# Minibinder mutations against an XRE family transcriptional regulator

The target is an XRE family transcriptional regulator from Limnoglobus roseus, possibly a single domain of it.

Target sequence: MAAEQFRVTFADKLTALRVESGLTPQQLADKTGVPLATIRRLEAGKNKRSPSWGLVVRLAAGVGVPCRVFSVCWEQEEQAGETR

Starting binder: SEPERRAEVVRRINEEALPLLREMMASGDATLRADGQELSDYVARNPTSAEAFDIAYNTAADDLEDAQ

The two are predicted to dock like this:
Amino acid sequence: MAAEQFRVTFADKLTALRVESGLTPQQLADKTGVPLATIRRLEAGKNKRSPSWGLVVRLAAGVGVPCRVFSVCWEQEEQAGETR
Amino acid sequence: SEPERRAEVVRRINEEALPLLREMMASGDATLRADGQELSDYVARNPTSAEAFDIAYNTAADDLEDAQ
Repeated sequence: MAAEQFRVTFADKLTALRVESGLTPQQLADKTGVPLATIRRLEAGKNKRSPSWGLVVRLAAGVGVPCRVFSVCWEQEEQAGETR
Repeated sequence: SEPERRAEVVRRINEEALPLLREMMASGDATLRADGQELSDYVARNPTSAEAFDIAYNTAADDLEDAQ
């Protein structure tokens, strides 16, 4: 459950930041060195596993934001499941 | 040790990732062939990178599973 929620939230945030940066998926791949196939899967939310932190760092640099912008996906998953 | 870790990554690329990439490249599906070629080029550029192995292997495995 938490892993799927992280995957969906991460996908949405990555897409939004890439679009805001004016980049196509291919341009983000070229800029970060991350394969286009990998970026397309991440944005589709079809990954079976959360991306490694190293991958998150590369993508964050590619869209021009600090890595912590993506860590909120992790915090939101914890809030949704635990704090009331 | 560092040399042993690099040798293990090279082995995993050759024995675990490349067979999946070859399967993608043999597909009748043009998208799988393109992805397989891209991931093959990626690991060739990063021949001792554990991160590159992980990215290529997981992407390839997921693509092949979805194609079924």

Every structure and binding outcome described here is a computational prediction, not a measurement.

## The middle of helix 3 and the helix 2 tyrosine

Step 1 puts isoleucine in place of Thr59 and glutamate in place of Asp62, both on binder helix 3, and scores far below the starting design, which remains the reference. Thr59 hydrogen-bonds to target Thr38 and Asp62 forms a salt bridge with target Arg41, whereas the variant cannot be placed reliably on the target. This step alone cannot separate the two mutations.

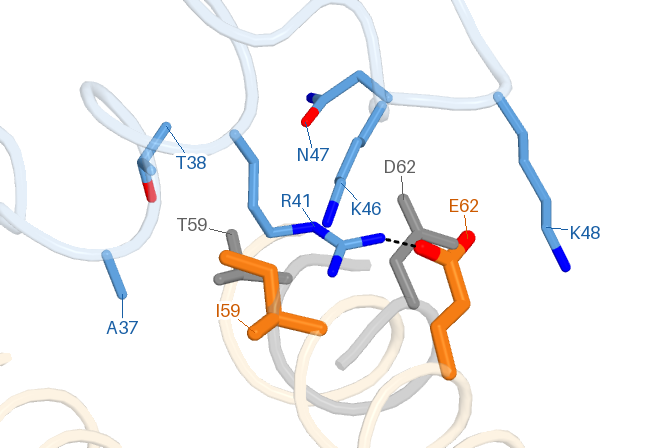
Glutamate in place of Asp62 and isoleucine in place of Thr59, with old side chains gray, new ones orange, and target residues including Thr38 and Arg41 blue. Dashes in these pictures mark polar contacts in a single prediction; a bond that most other predictions lack is treated as absent in the text.

Step 2, tryptophan in place of Tyr42 on helix 2, is a large predicted loss. Tyrosine rests against target Pro35; tryptophan keeps that contact and also reaches target Gly33. The contacts do not explain the loss, though the larger ring may fit less well.

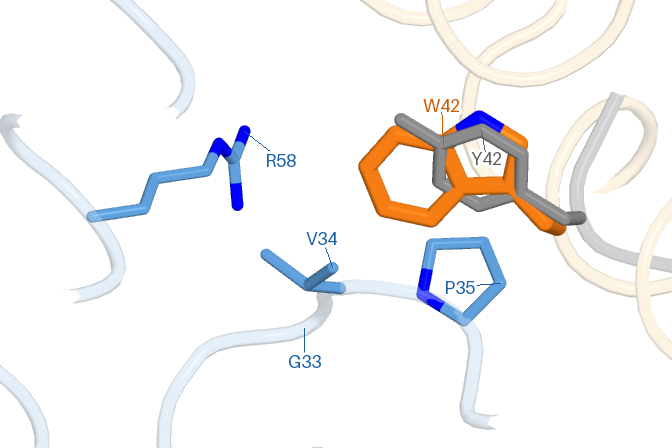
Tryptophan in place of Tyr42, with target Gly33, Val34 and Pro35.

With only glutamate in place of Asp62, step 3 comes out ahead in the prediction and becomes the reference. Glu62 keeps the salt bridge to target Arg41 while adding contact with target Asn47 and a hydrogen bond to the backbone of target Lys48. The extra methylene probably helps the carboxylate reach this loop. The result also points to Ile59 as the problem in step 1.

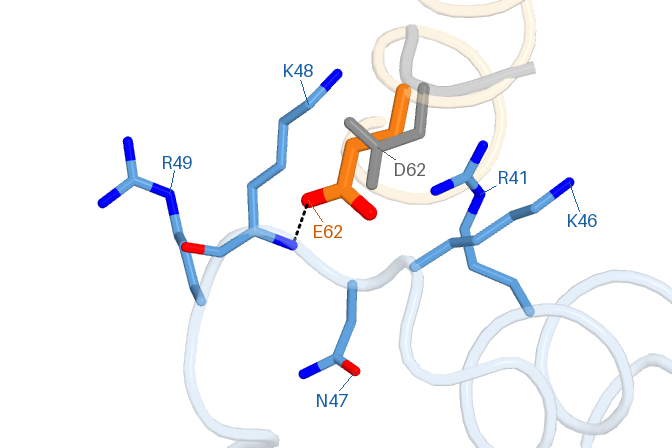
Glutamate in place of Asp62, with target Arg41, Asn47 and Lys48.

## The end of helix 3 and the patch around target Pro35

Step 4, leucine in place of Asp66 near the end of helix 3, is predicted to be neutral and is not kept. Salt bridges to target Arg41 and Lys48 give way to packing against target Arg41 and Lys46, and binder Glu62 gains a salt bridge to target Arg49. These exchanges may roughly cancel.

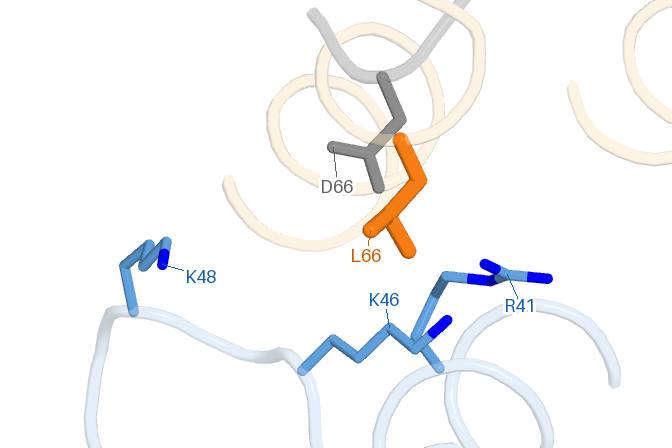
Leucine in place of Asp66, with target Arg41, Lys46 and Lys48.

Step 5 puts isoleucine in place of Glu38 and methionine in place of Tyr42 on helix 2, and the variant is expected to be a much weaker binder. It has no dependable bound structure. In the reference, both residues lie against target Pro35, and Glu38 hydrogen-bonds to the backbone of target Leu36 and Ala37. An isoleucine side chain cannot make those bonds, although losing the aromatic ring may matter too.

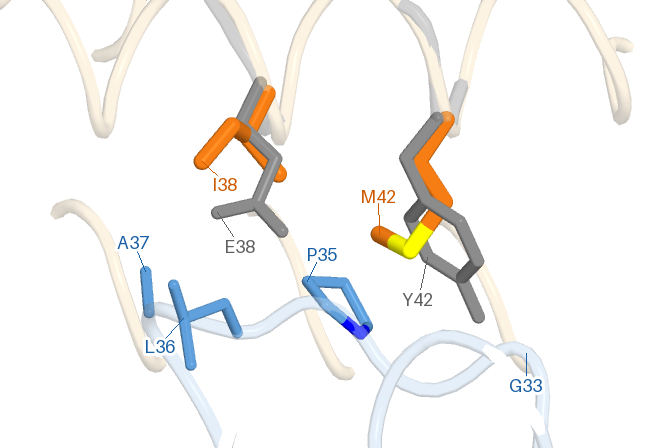
Isoleucine in place of Glu38 and methionine in place of Tyr42, overlaid on the reference pose, with target Pro35, Leu36 and Ala37.

## Around target Arg41 and the neighbouring loop

Step 6 brings arginine in place of Met25 on helix 1 and phenylalanine in place of Asn58 on helix 3, for a predicted gain; both join the reference. Neither old residue has a lasting target contact, nor does Arg25, but Phe58 settles against target Leu42, Asn47 and Arg49. Binder Glu62 switches its salt bridge from target Arg41 to Arg49, which binder Glu65 also engages. The ring's new packing is the likelier cause, but it is not tested alone.

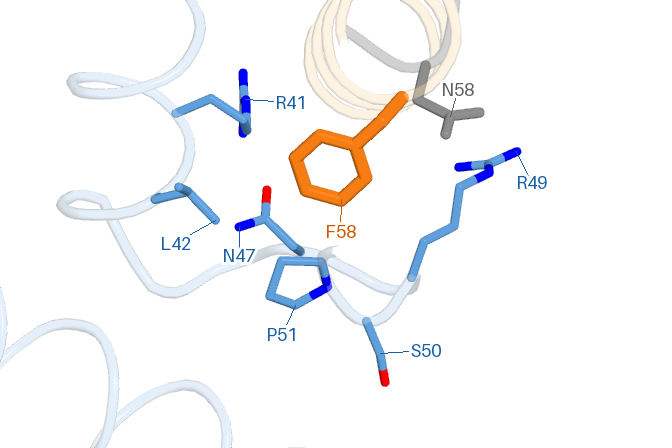
Phenylalanine in place of Asn58, with target Leu42, Asn47 and Arg49.

In step 7, leucine in place of both Asp63 and Asp66 scores about level with the reference, which stays. Both helix 3 positions trade a salt bridge with target Arg41 for packing against it. Nonpolar contact with this arginine seems to serve about as well as charge pairing.

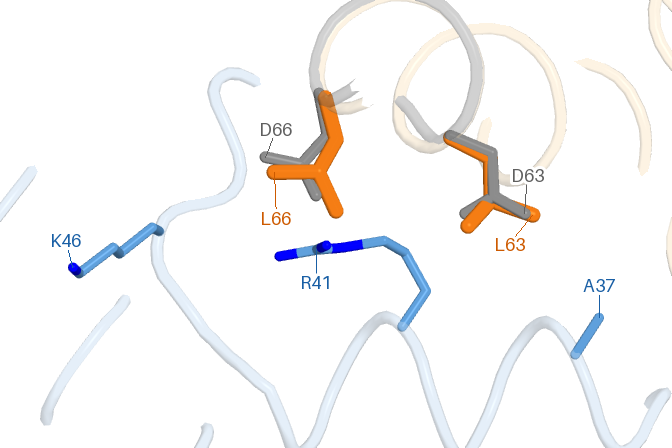
Leucine in place of Asp63 and Asp66, with target Ala37, Arg41 and Lys46.

Step 8 combines isoleucine in place of Glu38 with aspartate in place of Glu62, and comes out far behind in the prediction. Ile38 only grazes target Pro35 and Ala37, while Asp62 hydrogen-bonds to target Asn47 instead of the backbone of target Lys48 and Arg49. Both sites lose their bonds to the target backbone, so either could be responsible.

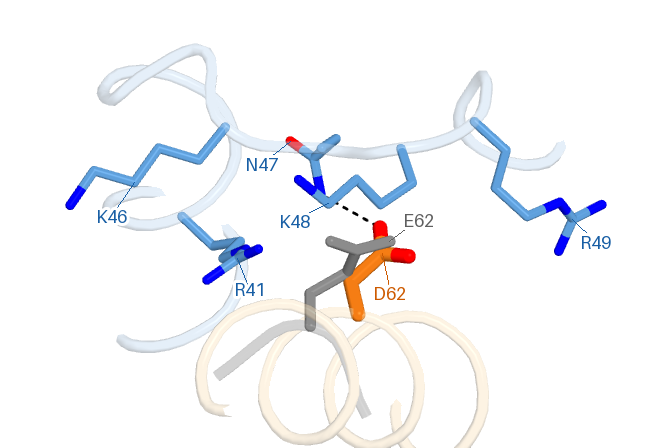
Aspartate in place of Glu62, with target Asn47, Lys48 and Arg49.

Aspartate in place of Tyr42 and arginine in place of Glu62, in step 9, are together predicted to be strongly deleterious. No trustworthy binding arrangement emerges. One mutation removes the ring that covers target Pro35, and the other brings a positive charge toward target Arg41, Lys48 and Arg49; both are plausible causes.

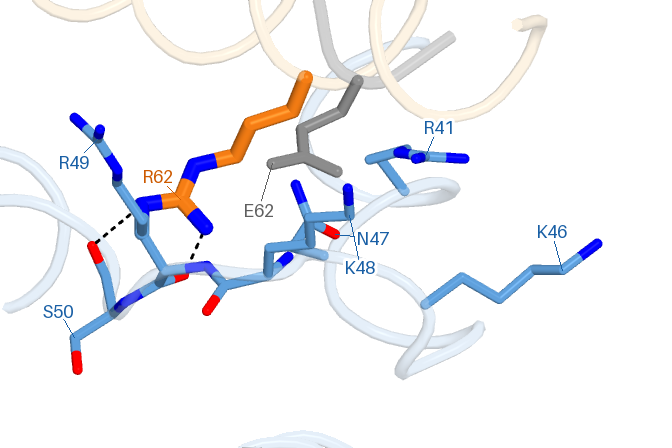
Arginine in place of Glu62, with target Arg41, Lys48 and Arg49.

Step 10, with lysine in place of Glu38 and histidine in place of Phe58, scores far below the reference. The binder's position becomes uncertain. Glu38 meets the start of a target helix, where exposed backbone NH groups generally favor an acid over a lysine. Histidine also offers target Leu42 a more polar ring, and the two effects cannot be separated.

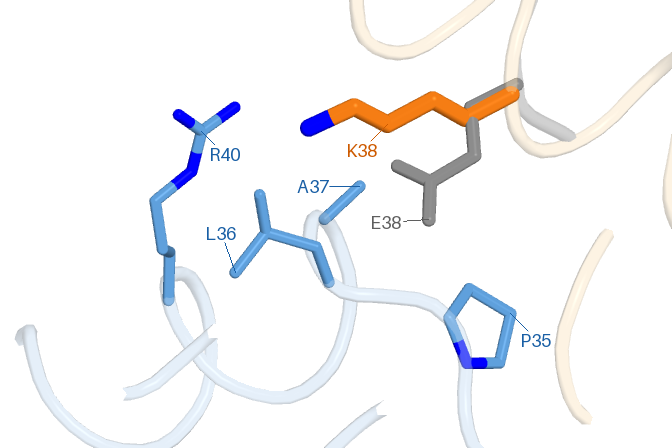
Lysine in place of Glu38, overlaid on the reference pose, with target Leu36, Ala37 and Arg40.

Step 11 makes a single mutation, aspartate in place of Glu62, and gives a large predicted loss. Asp62 retains the salt bridge to target Arg49 and the bond to the backbone of target Lys48, but loses the bond to the Arg49 backbone and the packing along that loop. Since the charge is unchanged, reach appears to matter.

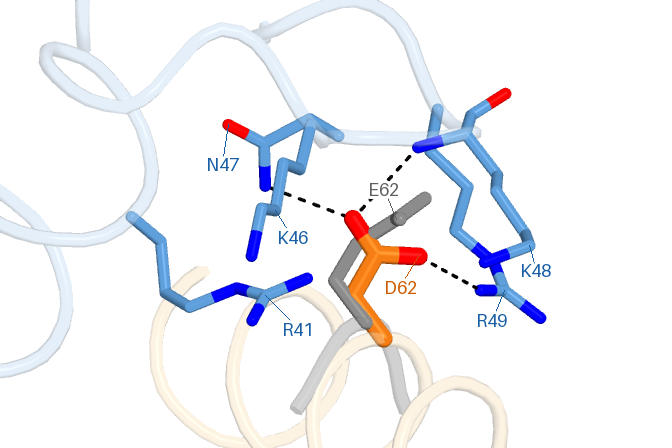
Aspartate in place of Glu62, with target Arg41 and Lys46 through Arg49.

With proline in place of Glu62, the step 12 variant is expected to be a far weaker binder. Pro62 touches only target Asn47, and binder Glu65 and Asp66 lose their salt bridges. New contacts from binder Asp35 and Phe58 evidently do not compensate, and proline may also distort helix 3.

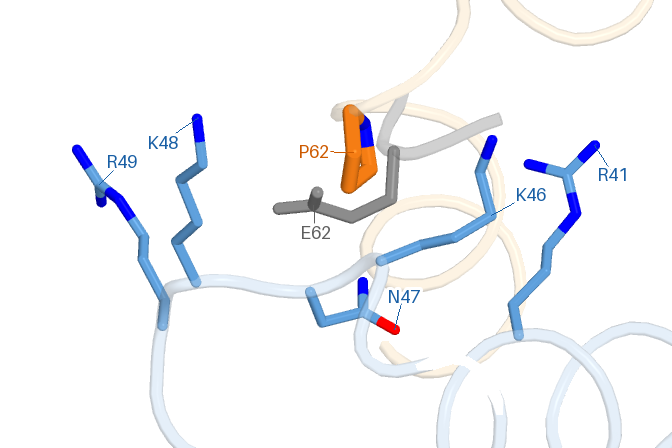
Proline in place of Glu62, with target Arg41, Asn47 and Arg49.

Step 13 puts histidine in place of Asp35 on helix 2 and glutamine in place of Glu62, and comes out far behind in the prediction. His35 still meets target Ala37 but lacks the salt bridge to target Arg40. Gln62 preserves both hydrogen bonds to the loop backbone, but not the salt bridge to target Arg49. Negative charge probably matters at one or both positions.

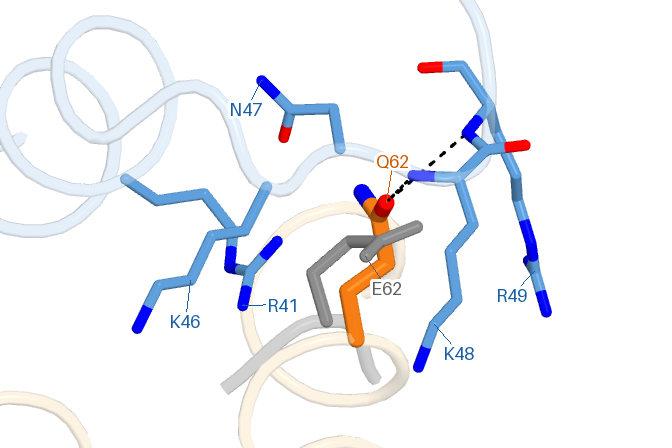
Glutamine in place of Glu62, with target Arg41, Lys48 and Arg49.

## Along helix 3 and its neighbours

Step 14, glutamine in place of both Glu51 and Glu65 toward opposite ends of helix 3, is predicted to be neutral and is not carried forward. Position 51 exchanges its salt bridge with target Arg58 for hydrogen bonds to that residue and the backbone of target Gly54. Position 65 gives up target Arg49 and leans on target Lys48. These charges seem dispensable when other contacts replace them.

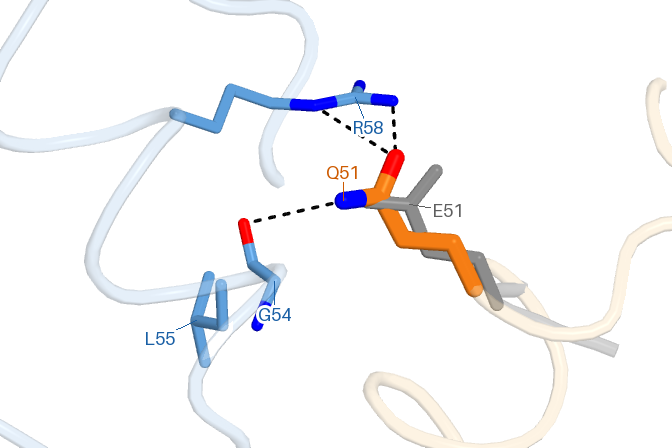
Glutamine in place of Glu51, with target Gly54, Leu55 and Arg58.

Lysine in place of Thr59, in step 15, is a large predicted loss. Threonine fits against target Ala37 and Thr38 and hydrogen-bonds to the latter, while the lysine variant finds no convincing placement. Together with step 1, this suggests a site suited to a small side chain with a hydroxyl.

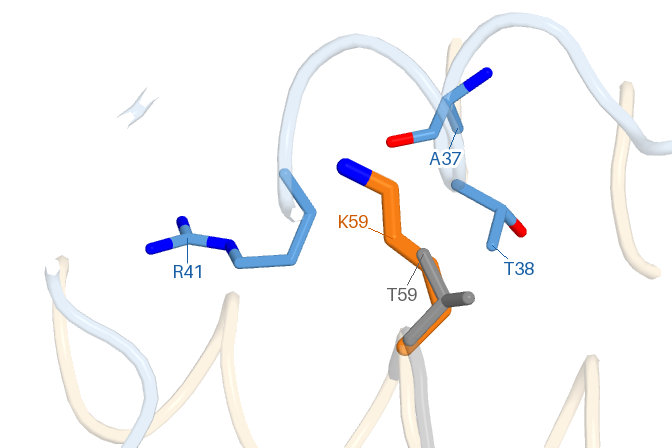
Lysine in place of Thr59, overlaid on the reference pose, with target Ala37, Thr38 and Arg41.

Step 16 puts leucine in place of both Ala17 on helix 1 and Asp66, and scores above the reference, replacing it. Position 17 has no persistent target contact before or after. Leu66 gives up the salt bridge to target Arg41 and merely brushes it and target Gly45, Lys46 and Asn47, so the contacts do not explain the gain. Because steps 4 and 7 include Leu66 and are neutral, Leu17 may help within the binder's own fold, but it is not isolated.

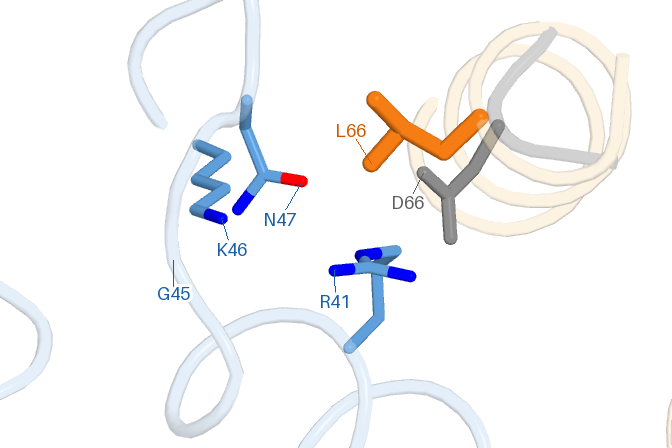
Leucine in place of Asp66, with target Arg41, Gly45, Lys46 and Asn47.

In step 17, glutamine in place of Leu18 on helix 1 with aspartate in place of Glu62 is predicted to be deleterious. Neither residue at position 18 holds a target contact. Asp62 gains a salt bridge to target Arg49 but loses the bonds to the backbone of target Lys48 and Arg49. That fits the need for reach inferred from step 11, although Gln18 could also unsettle the fold.

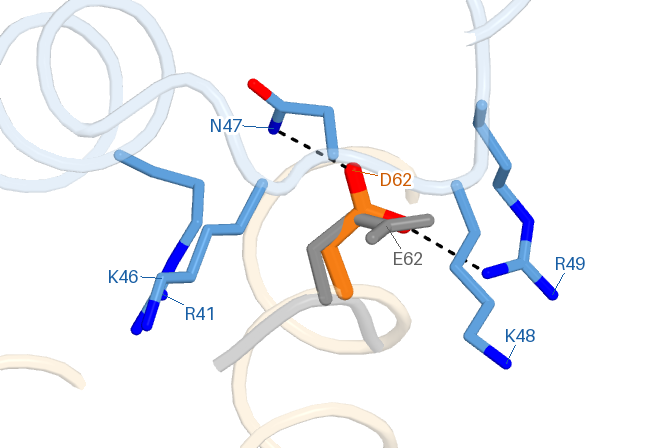
Aspartate in place of Glu62, with target Arg41, Asn47 and Arg49.

Step 18 has glutamate in place of Asp35 on helix 2 and asparagine in place of Asp54 on helix 3, and scores below the reference. Position 35 meets target Ala37 either way, and position 54 loses only a faint contact with target Ser52. Such small changes leave the loss unexplained.

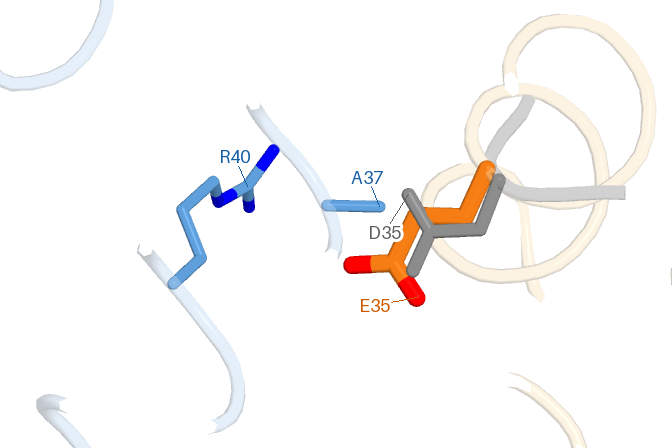
Glutamate in place of Asp35, with target Ala37 and Arg40.

With methionine in place of Glu51 and phenylalanine in place of Asp63, step 19 comes out far behind in the prediction. Met51 lies against target Gly54 and Arg58 without the salt bridge, Phe63 lets go of target Arg41, and binder Glu62 loses packing against the loop. Steps 7 and 14 tolerate uncharged residues at these positions, so the cause may be these particular side chains or the loss of both salt bridges at once.

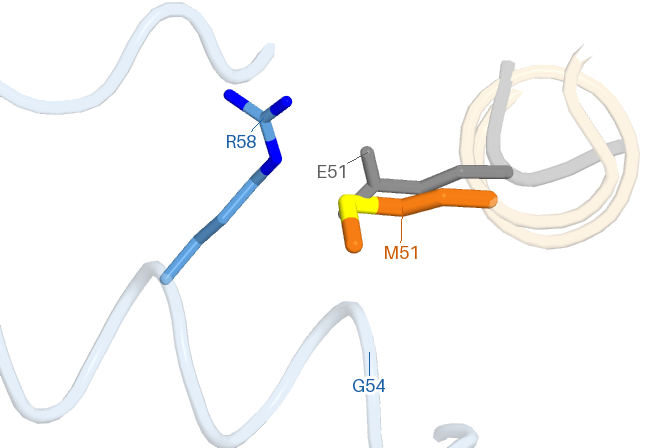
Methionine in place of Glu51, with target Gly54 and Arg58.

## The whole interface

The best design is the step 16 reference, which is expected to be a much stronger binder than the start. It carries leucine in place of Ala17 and Asp66, arginine in place of Met25, phenylalanine in place of Asn58 and glutamate in place of Asp62.

Final binder: SEPERRAEVVRRINEELLPLLREMRASGDATLRADGQELSDYVARNPTSAEAFDIAYFTAAEDLELAQ

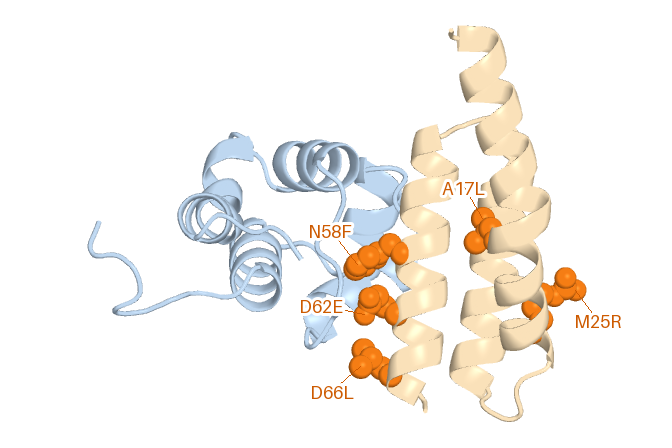
The final complex, with the target pale blue, the binder pale orange and side chains that differ from the start as orange spheres.

On binder helix 3, the predictions favor glutamate at 62, which combines a negative charge with the reach to bond to the backbone of target Lys48 and Arg49. They also favor a small hydroxyl side chain at 59 facing target Thr38, and probably a nonpolar aromatic ring at 58 against target Leu42. Binder Ile55, never varied, covers target Pro35, Thr38 and Leu55. On helix 2, they favor tyrosine at 42 against target Pro35 and glutamate at 38 bonded to the backbone of target Leu36 and Ala37, though the evidence for 38 comes only from paired mutations.

Binder positions 51 and 65 tolerate glutamine, and 63 and 66 tolerate leucine. The predictions argue against aspartate or proline at 62, lysine or probably isoleucine at 59, and tryptophan at 42. Less certainly, they disfavor removing or reversing the charge at 38 or 62, and they penalize methionine at 51 combined with phenylalanine at 63.